User: The target is the phosphopantetheine-binding protein from Halobacteria.
Target sequence: MSTTTESTVDEIVAERLGLAESAFDDETRFEEDVDAESLDLVELAEAVEATVGVHVPDEDLADLETVGEFKAYVAERA
Starting antibody, VH and VL: VH: EVQLVESGGGLVQPGGSLRLSCAASGFTVRLFAIHWVRQSPGKGLEWVARIDTLLSIIRYADSVKGRFTISADTSKNTAYLQMNSLRAEDTAIYYCSRMGRRVDDRNGYWGQGTLVTVSS VL: DIQMTQSPILLSASVGDRVTITCRASQDISNSLAWYQQRTNGSPRLLIYSGAYLASGVPSRFSGSRSGTDFTLTISSLQPEDIADYYCQQRSKGLYTFGAGTKVEIK

A model of the two together, with the target as the first chain:
Amino acid sequence: MSTTTESTVDEIVAERLGLAESAFDDETRFEEDVDAESLDLVELAEAVEATVGVHVPDEDLADLETVGEFKAYVAERA
Amino acid sequence: EVQLVESGGGLVQPGGSLRLSCAASGFTVRLFAIHWVRQSPGKGLEWVARIDTLLSIIRYADSVKGRFTISADTSKNTAYLQMNSLRAEDTAIYYCSRMGRRVDDRNGYWGQGTLVTVSS
Amino acid sequence: DIQMTQSPILLSASVGDRVTITCRASQDISNSLAWYQQRTNGSPRLLIYSGAYLASGVPSRFSGSRSGTDFTLTISSLQPEDIADYYCQQRSKGLYTFGAGTKVEIK
Repeated sequence: MSTTTESTVDEIVAERLGLAESAFDDETRFEEDVDAESLDLVELAEAVEATVGVHVPDEDLADLETVGEFKAYVAERA
Repeated sequence: EVQLVESGGGLVQPGGSLRLSCAASGFTVRLFAIHWVRQSPGKGLEWVARIDTLLSIIRYADSVKGRFTISADTSKNTAYLQMNSLRAEDTAIYYCSRMGRRVDDRNGYWGQGTLVTVSS
Repeated sequence: DIQMTQSPILLSASVGDRVTITCRASQDISNSLAWYQQRTNGSPRLLIYSGAYLASGVPSRFSGSRSGTDFTLTISSLQPEDIADYYCQQRSKGLYTFGAGTKVEIK
């Protein structure tokens, strides 16, 4: 699962959440570990769509608790 | 402009209930976590609860779990705090807040507060 | 579960003094710490987020720093308008905890 798509998503997560890539991994939880909120995830999803072409609907964001789950969602649809 | 306005405070007996409202304007509550924070005389600030509606995340302080329920009605752009089984130690000014975040919102926004007094 | 130990409880200083307020977290919270100012009869105002970043409109005399689980708010030159209560707040693990507060006054 370490693809160009997944590394692109890692870069977008780092940029949007203001984190070094070494500060998170696939087990990192958006809300509990890095204090992300709805707007952070909506904007993350918008950036992923613009870069990778995968749409992540708002209603699916609640089911994507970790960075790894988000990456898998995007990679499965890329 | 972002505004938060609390209402619904008042005097209530121990064991009673109150429902507080937090009317938001200048932003949608759907996209921001809304917090309740209380402040009693001489005890400082205490976080109570938060709701993130889009992500379906609700969190409570241990001191209020099982007694308080936070909710939101996005069509009215309003958050609520239902307070049941009230105790004297729940006496406080209750603020609602959209707290500042590290990425997109560098301003914390707070209402003026609403006073809840729990007394016989 | 995370406790925040804030000190001092009361700080008396002169205009122009450098003052520091500290908070210690009971466990690692990374940089998930904010500082708030609350003037008499006012709502809390965010000063510092993520341990060290100034919120919008906050004067540059305010700064935040971290060493492990110890966090410091510094006012480099105390001004009369800085008379207020100050609170740290941790935001780790989906929960929020305020320190007990520090009252800052002019001697």
Structures and outcomes here are all computed, not measured: each effect comes from comparing how a structure prediction model scores the interfaces. Residues are numbered sequentially along each chain. Step 1 joins VH D104F + VL R91Y. D104, in CDR-H3, has no steady target contact, and R91, in CDR-L3, only grazes the target's D35. Is the variant an improvement over the running best, here the start, for binding the target?

Advisor: No, it's a predicted step backward, so the start remains the running best. F104 merely brushes the target's E43, while VL Y91 now lies against D35. VH R102 gains a salt bridge with D35, but VH R101 loses its own with D40. A greasy ring beside an acid probably earns little, though the pair can't be separated.

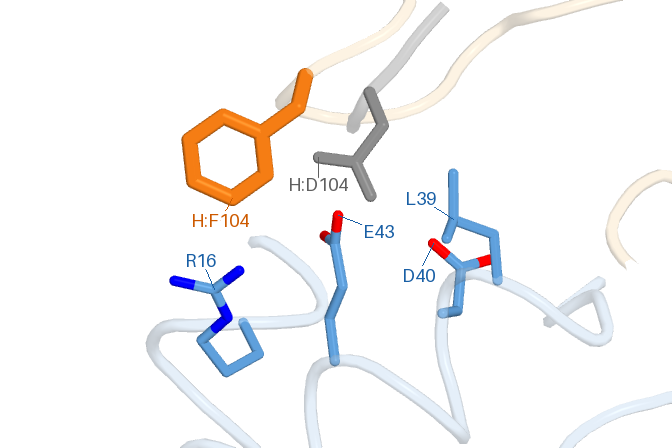
VH D104F near the target's L39, D40 and E43, with the old side chain gray, the new one orange and the target's residues blue. Only one of the repeated predictions is pictured each time, with dashes for its possible hydrogen bonds; the description keeps to bonds found in a majority of the models.

User: Step 2 is VH F32Y + S56R. F32, in CDR-H1, rests on the target's L39; S56, in CDR-H2, just reaches A62. Predict the direction in which this shifts affinity for the target.

Advisor: Upward; affinity likely rises, and both mutations are carried forward. Y32 still rests on L39, and R56 forms a salt bridge with the target's D63. VH L54 and L55 both let go of L61. The new charge pairing is a plausible reason for the gain, but F32Y arrives with it and may contribute.

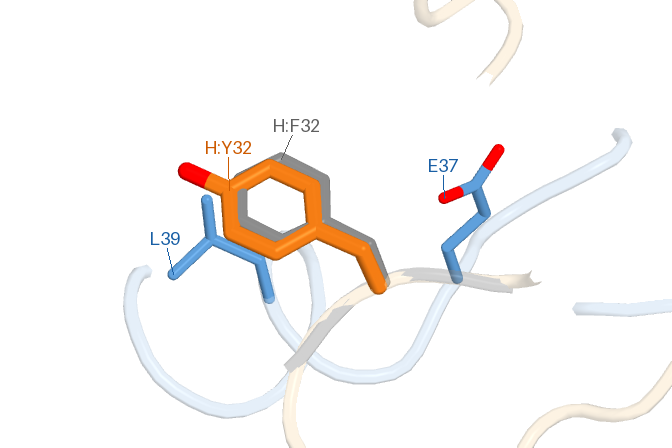
VH F32Y beside the target's E37 and L39.

User: Step 3 is VH D52W. D52, in CDR-H2, hydrogen-bonds to the target's S38. I'm tempted to drop this one from the panel. Would that mean missing a better binder?

Advisor: No, drop it; binding is predicted to decline sharply, and the running best is unchanged. W52 can't be placed reliably in the model, so its new contacts are unknown. The likely cost is the hydrogen bond to S38, which a bulky, mostly nonpolar side chain is poorly suited to replace.

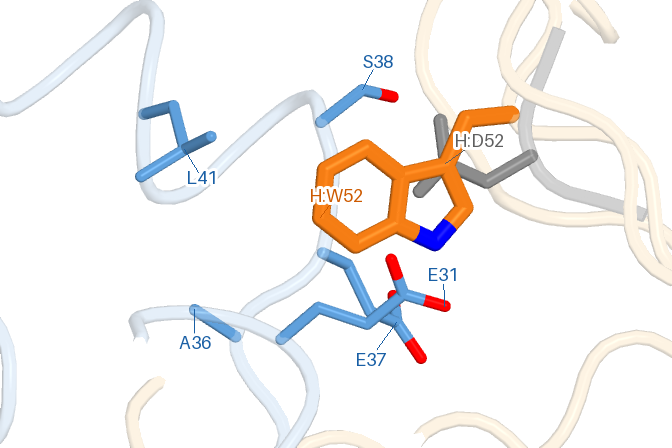
VH D52W near the target's E37, S38 and L41.

User: Step 4 is VH L31W + I57V. L31, in CDR-H1, pairs backbone to backbone with the target's L39, and I57, in CDR-H2, rests against E31. Does this strengthen the binding of the antibody to the target?

Advisor: No, predicted binding gets much weaker, and neither mutation is kept. W31 hydrogen-bonds to the target's D58 but loses the backbone pairing with L39, while V57 still rests against E31. The lost pairing is a reasonable suspect, though the two mutations aren't tested apart.

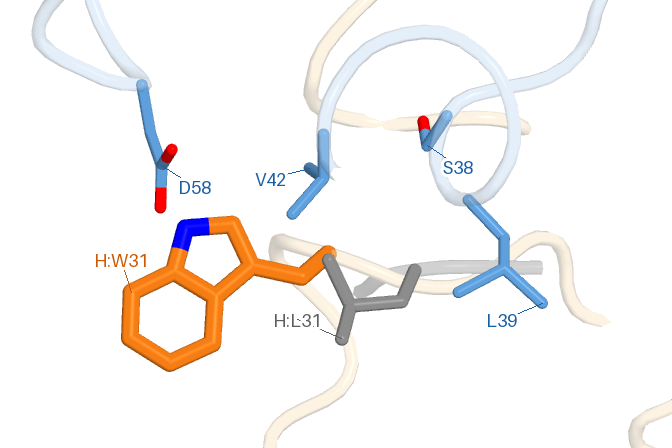
VH L31W near the target's L39, V42 and D58.

User: Step 5 is VH A33I + R102Y. Neither A33, in CDR-H1, nor R102, in CDR-H3, holds a steady target contact in the running best. In a hypothetical where the running best acquires both, which direction would binding move?

Advisor: Downward, most likely, and by a lot; the running best stands. Yet the contacts increase: I33 sits against the target's E37, and Y102 hydrogen-bonds to D40 and lies against it. They don't explain the drop. One possibility is that a larger, greasy side chain at 33 fits poorly beside an acid.

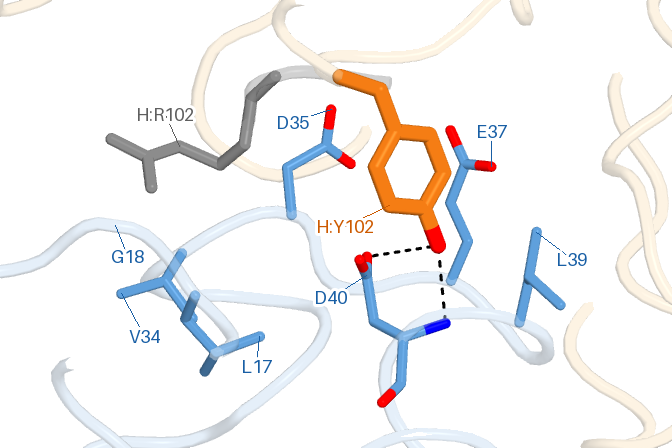
VH R102Y near the target's D35, E37 and D40.

User: Step 6 is VH L55D + I57V. In CDR-H2, L55 rests against the target's S38 and L41, and I57 against E31. Is this variant an improvement over the running best for binding the target?

Advisor: No, it's a large predicted step backward, and the running best is retained. D55 keeps only a hydrogen bond from its backbone to S38; V57 still touches E31. Elsewhere, VH L31 settles on L39, and VH R50 lies along E31 and hydrogen-bonds to the backbone of A36. Those gains don't rescue it, perhaps because D55 swaps a greasy contact with L41 for a negative charge on an acidic surface.

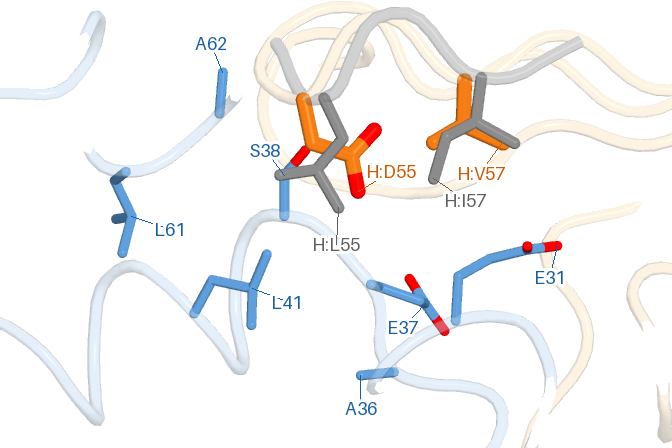
VH L55D and I57V near the target's E31, S38, L41 and L61.

User: Step 7 is VH D52R, at the position that hydrogen-bonds to the target's S38. It puts a positive charge near several acids. In which direction does it shift predicted affinity?

Advisor: Downward; affinity likely drops steeply, and D52 stays. R52 forms salt bridges with the target's E31, D35 and E37 and hydrogen-bonds to the backbone of A36, while VH L31 gains contact with L39. What disappears is the hydrogen bond to S38, which probably matters more here than the added charge pairs.

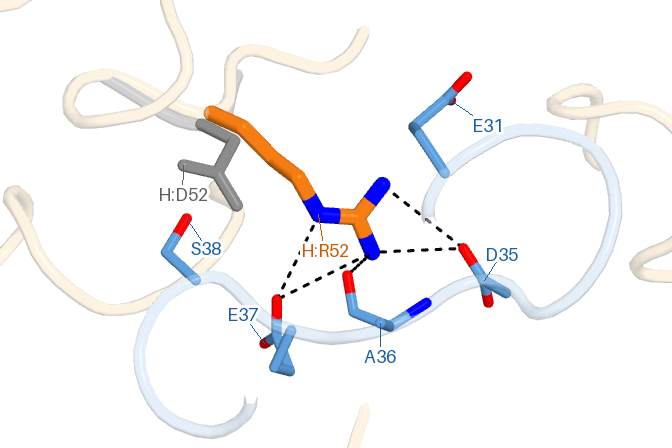
VH D52R near the target's E31, D35, E37 and S38.

User: Step 8 is VH A33V + D52Y. A33 has no steady target contact, and D52 holds its hydrogen bond to S38. If I drop this from the panel, do I miss a better binder?

Advisor: No, drop it; predicted binding falls heavily, and the running best is untouched. Neither V33 nor Y52 is positioned with confidence, so the model shows no replacement for the S38 hydrogen bond. Its loss is again the likeliest cost, though A33V may add to it.

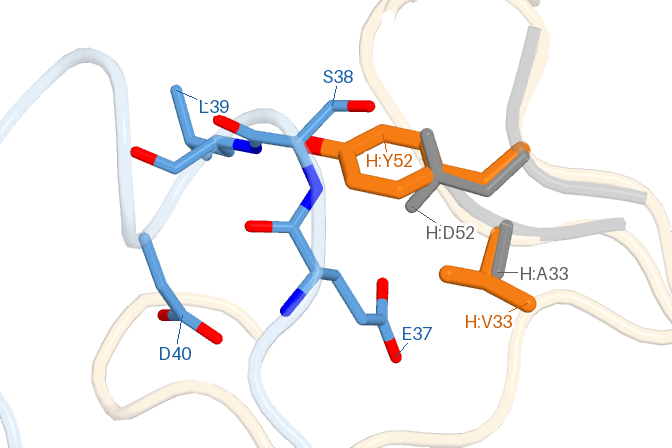
VH D52Y and A33V laid onto the earlier design's pose, near the target's E37, S38 and L39.

User: Step 9 is VH R30D + R56K. R30, in CDR-H1, forms a salt bridge with the target's D58, and R56, in CDR-H2, forms one with D63. Does the change strengthen binding to the target?

Advisor: No, binding is predicted to get weaker, so both arginines stay. D30 just reaches S38, and K56 lies against A62 without its salt bridge to D63. VH L55 regains contact with L61. The likely reason is charge: two salt bridges go, and D30 is itself negative near an acid. The share of each mutation is unknown.

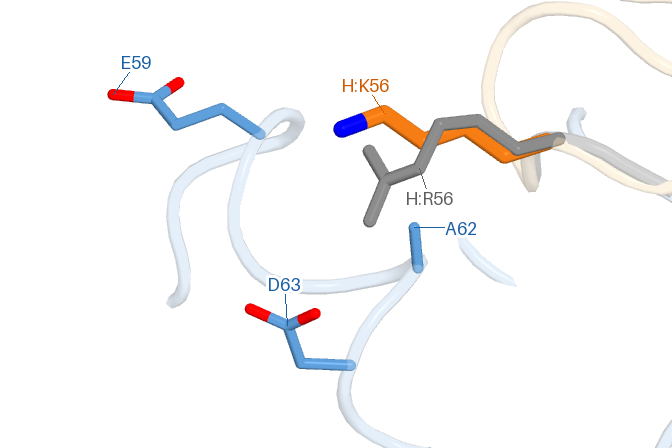
VH R56K near the target's E59, A62 and D63.

User: Step 10 is VH Y32F + L54W. Y32 rests on the target's L39, and L54, in CDR-H2, on S38 and D58. Suppose the running best acquires both: where would binding go?

Advisor: Downward, most likely, and far; Y32 and L54 remain. F32 still rests on L39, and W54 touches more than L54 did: S38, V42, D58, L61 and A62. The contacts therefore don't explain the loss. Tryptophan's bulk may strain the fit, but that is a guess, and Y32F could also contribute.

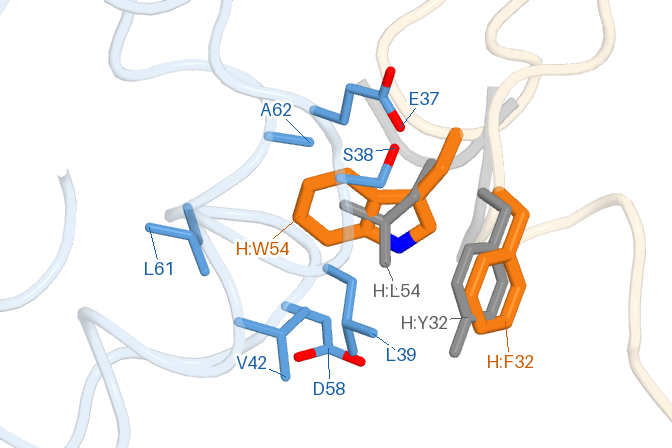
VH L54W and Y32F near the target's L39, V42, D58 and L61.

User: Step 11 is VH D52S, a smaller polar side chain where D52 hydrogen-bonds to S38. Is it an improvement over the running best?

Advisor: No, it's a large predicted step backward, and D52 is kept. S52 only skims the target's E37 and S38, while VH R50 gains contact with E31. Serine is polar, but it is shorter and uncharged, which probably leaves it unable to replace aspartate's bond to S38.

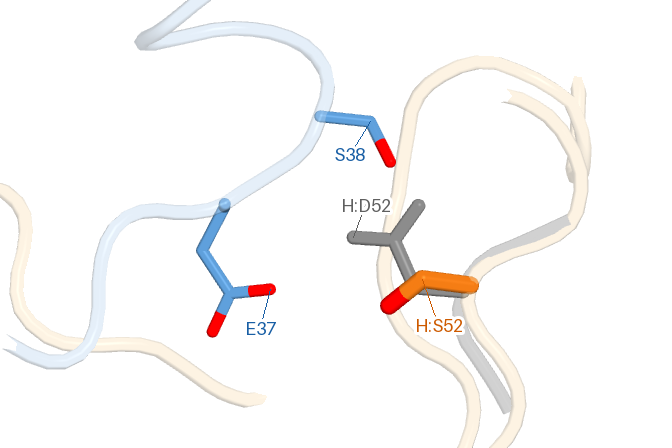
VH D52S beside the target's E37 and S38.

User: Step 12 is VH R50F + I57T, both in CDR-H2. R50 forms a salt bridge with the target's E31, and I57 rests against the same residue. Which way does affinity move?

Advisor: Downward; affinity likely drops by a wide margin, and the running best holds. F50 and T57 each make only slight contact with E31. Phenylalanine has no charge to offer that acid, a likely part of the loss, but I57T changes the same spot and can't be excluded.

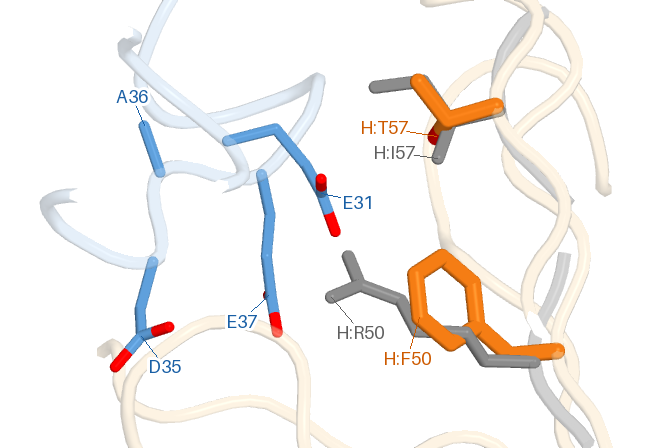
VH R50F and I57T near the target's E31, D35 and E37.

User: Step 13 is VH R30N + L31H, both in CDR-H1. R30 has its salt bridge with D58, and L31 its backbone pairing with L39. Is this a better binder I'd regret dropping?

Advisor: No, drop it; binding is predicted to decline severely, and the running best carries on. N30 hydrogen-bonds to D58. H31 keeps the backbone pairing, lies against V42 and also hydrogen-bonds to D58. Meanwhile VH R50 loses its salt bridge with E31. Giving up R30's full positive charge is a likely cost, with L31H's part unresolved.

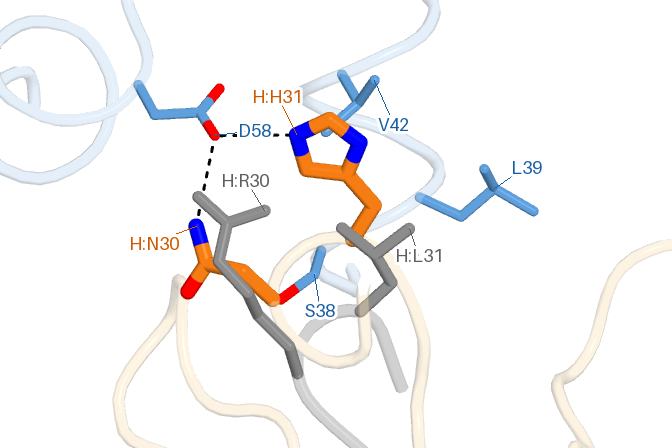
VH L31H and R30N near the target's L39, V42 and D58.

User: Step 14 is VH D52S + R59Y. D52 hydrogen-bonds to S38, and R59, also in CDR-H2, forms a salt bridge with the target's E31. Does this pair strengthen binding?

Advisor: No, predicted binding gets much weaker, and neither mutation is adopted. Neither S52 nor Y59 has a dependable position in the model. D52S alone already gives a large predicted loss, so it may account for much of this one. Tyrosine also lacks the charge to pair with E31, but R59Y's own effect remains unknown.

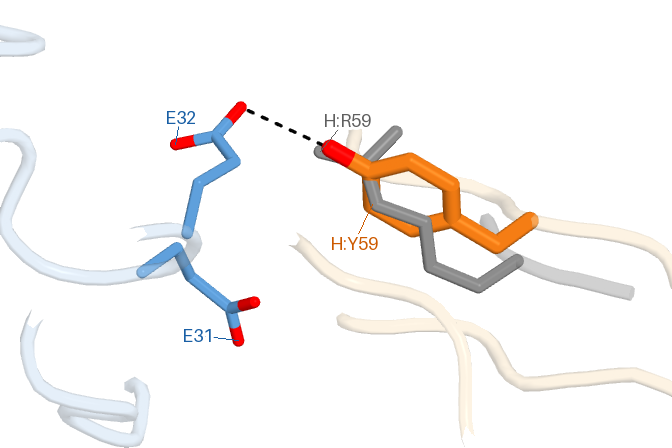
VH R59Y near the target's E31 and E32.

User: Step 15 is VH V103N + VL S32R. V103, in CDR-H3, and S32, in CDR-L1, both lack a steady target contact. If the running best takes on both, which way does binding go?

Advisor: Upward, most likely, and both are carried forward. N103 still has no steady contact, while VL R32 lies against the target's V34. VH R101 also settles on E37, though VL K93 comes close to the target's R29, a like charge. Another positive charge facing an acidic surface may help, but V103N isn't tested separately.

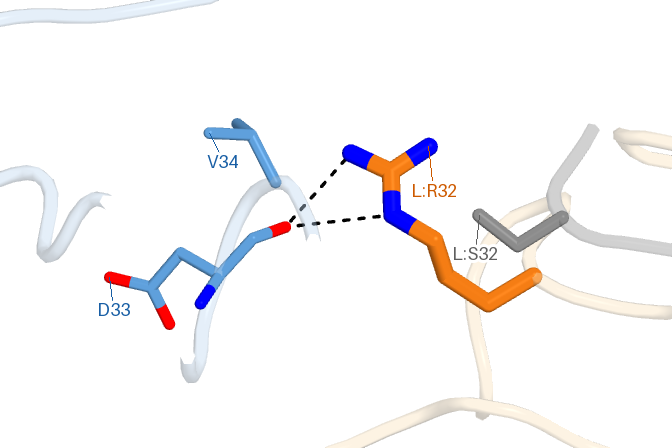
VL S32R near the target's D33 and V34.

User: Step 16 is VH A33L + R56H. A33 now rests against the target's E37, and R56 has its salt bridge with D63. Is the variant an improvement over the running best?

Advisor: No, it's a large predicted step backward, and A33 and R56 stay. L33 still rests against E37, but H56 has no steady contact. VH R101 gains a backbone hydrogen bond to E37 and VL R32 a salt bridge with D35. VL K93 moves away from R29 but loses its backbone pairing with E32, and VL Y96 loses its hydrogen bond to D35. Histidine, usually mostly neutral, is probably a poor partner for D63; A33L may also cost something.

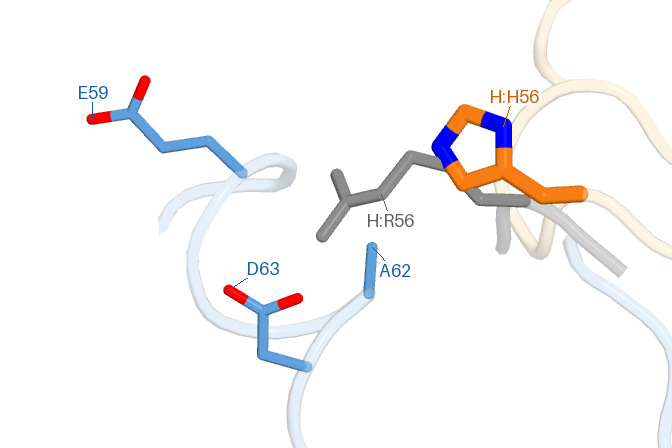
VH R56H near the target's E59, A62 and D63.

User: Step 17 is VH R50K. R50 lies along the target's E31 and forms a salt bridge with it. Predict the direction of the affinity shift.

Advisor: Upward; affinity likely rises, and K50 is carried forward. It keeps the salt bridge with E31. VH L31 gains contact with L39, L54 gains L61, and A33 makes a backbone hydrogen bond to E37, though A33 and R101 no longer rest against that residue. Lysine preserves the needed charge; the better greasy contacts may explain the rest.

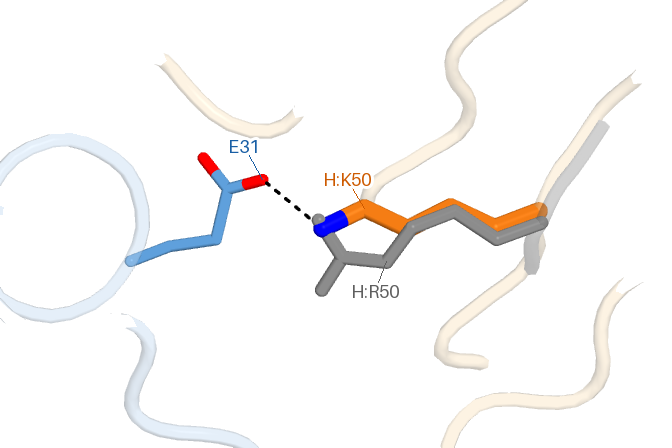
VH R50K beside the target's E31.

User: Where does that leave the overall best?

Advisor: It is the step 17 design, carrying VH F32Y, R50K, S56R and V103N plus VL S32R. It is predicted to bind far better than the start.
Final design, VH and VL: VH: EVQLVESGGGLVQPGGSLRLSCAASGFTVRLYAIHWVRQSPGKGLEWVAKIDTLLRIIRYADSVKGRFTISADTSKNTAYLQMNSLRAEDTAIYYCSRMGRRNDDRNGYWGQGTLVTVSS VL: DIQMTQSPILLSASVGDRVTITCRASQDISNRLAWYQQRTNGSPRLLIYSGAYLASGVPSRFSGSRSGTDFTLTISSLQPEDIADYYCQQRSKGLYTFGAGTKVEIK

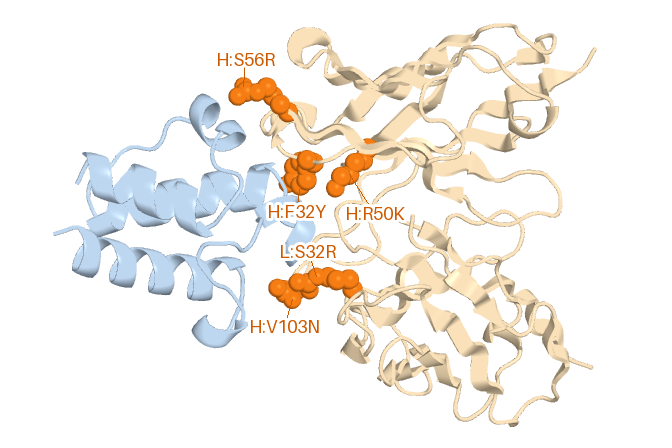
The whole final complex, with the target pale blue, the antibody pale orange and the side chains that differ from the start shown as orange spheres.

User: So what does this target want from a binder?

Advisor: The predictions favor positive charge around its acids, anchored by a few exact contacts. In VH, position 50 suits lysine, facing E31. Arginine is favored at 30 and 56, opposite D58 and D63, and at 59, also facing E31, though 30, 56 and 59 are only ever changed alongside something else.

The clearest lesson is VH D52. W, R, Y and S all lose heavily there, and W, R and S do so on their own. Keep the aspartate that hydrogen-bonds to S38, even though the surroundings are acidic.

The greasy patch of L39, L41 and L61 favors leucine at VH 31, 54 and 55, and an aromatic at 32. Avoid an acid at 55, and be wary of larger or more polar rings at 31 and 54. Keep 33 small: I, V and L all appear in losing pairs. In VL, R32, K93 and Y96 complete the predicted contacts with D33, E32 and D35. Above all, don't judge a mutation by how many contacts it adds; D52R and the pair containing L54W both add some, and both are predicted to bind far worse.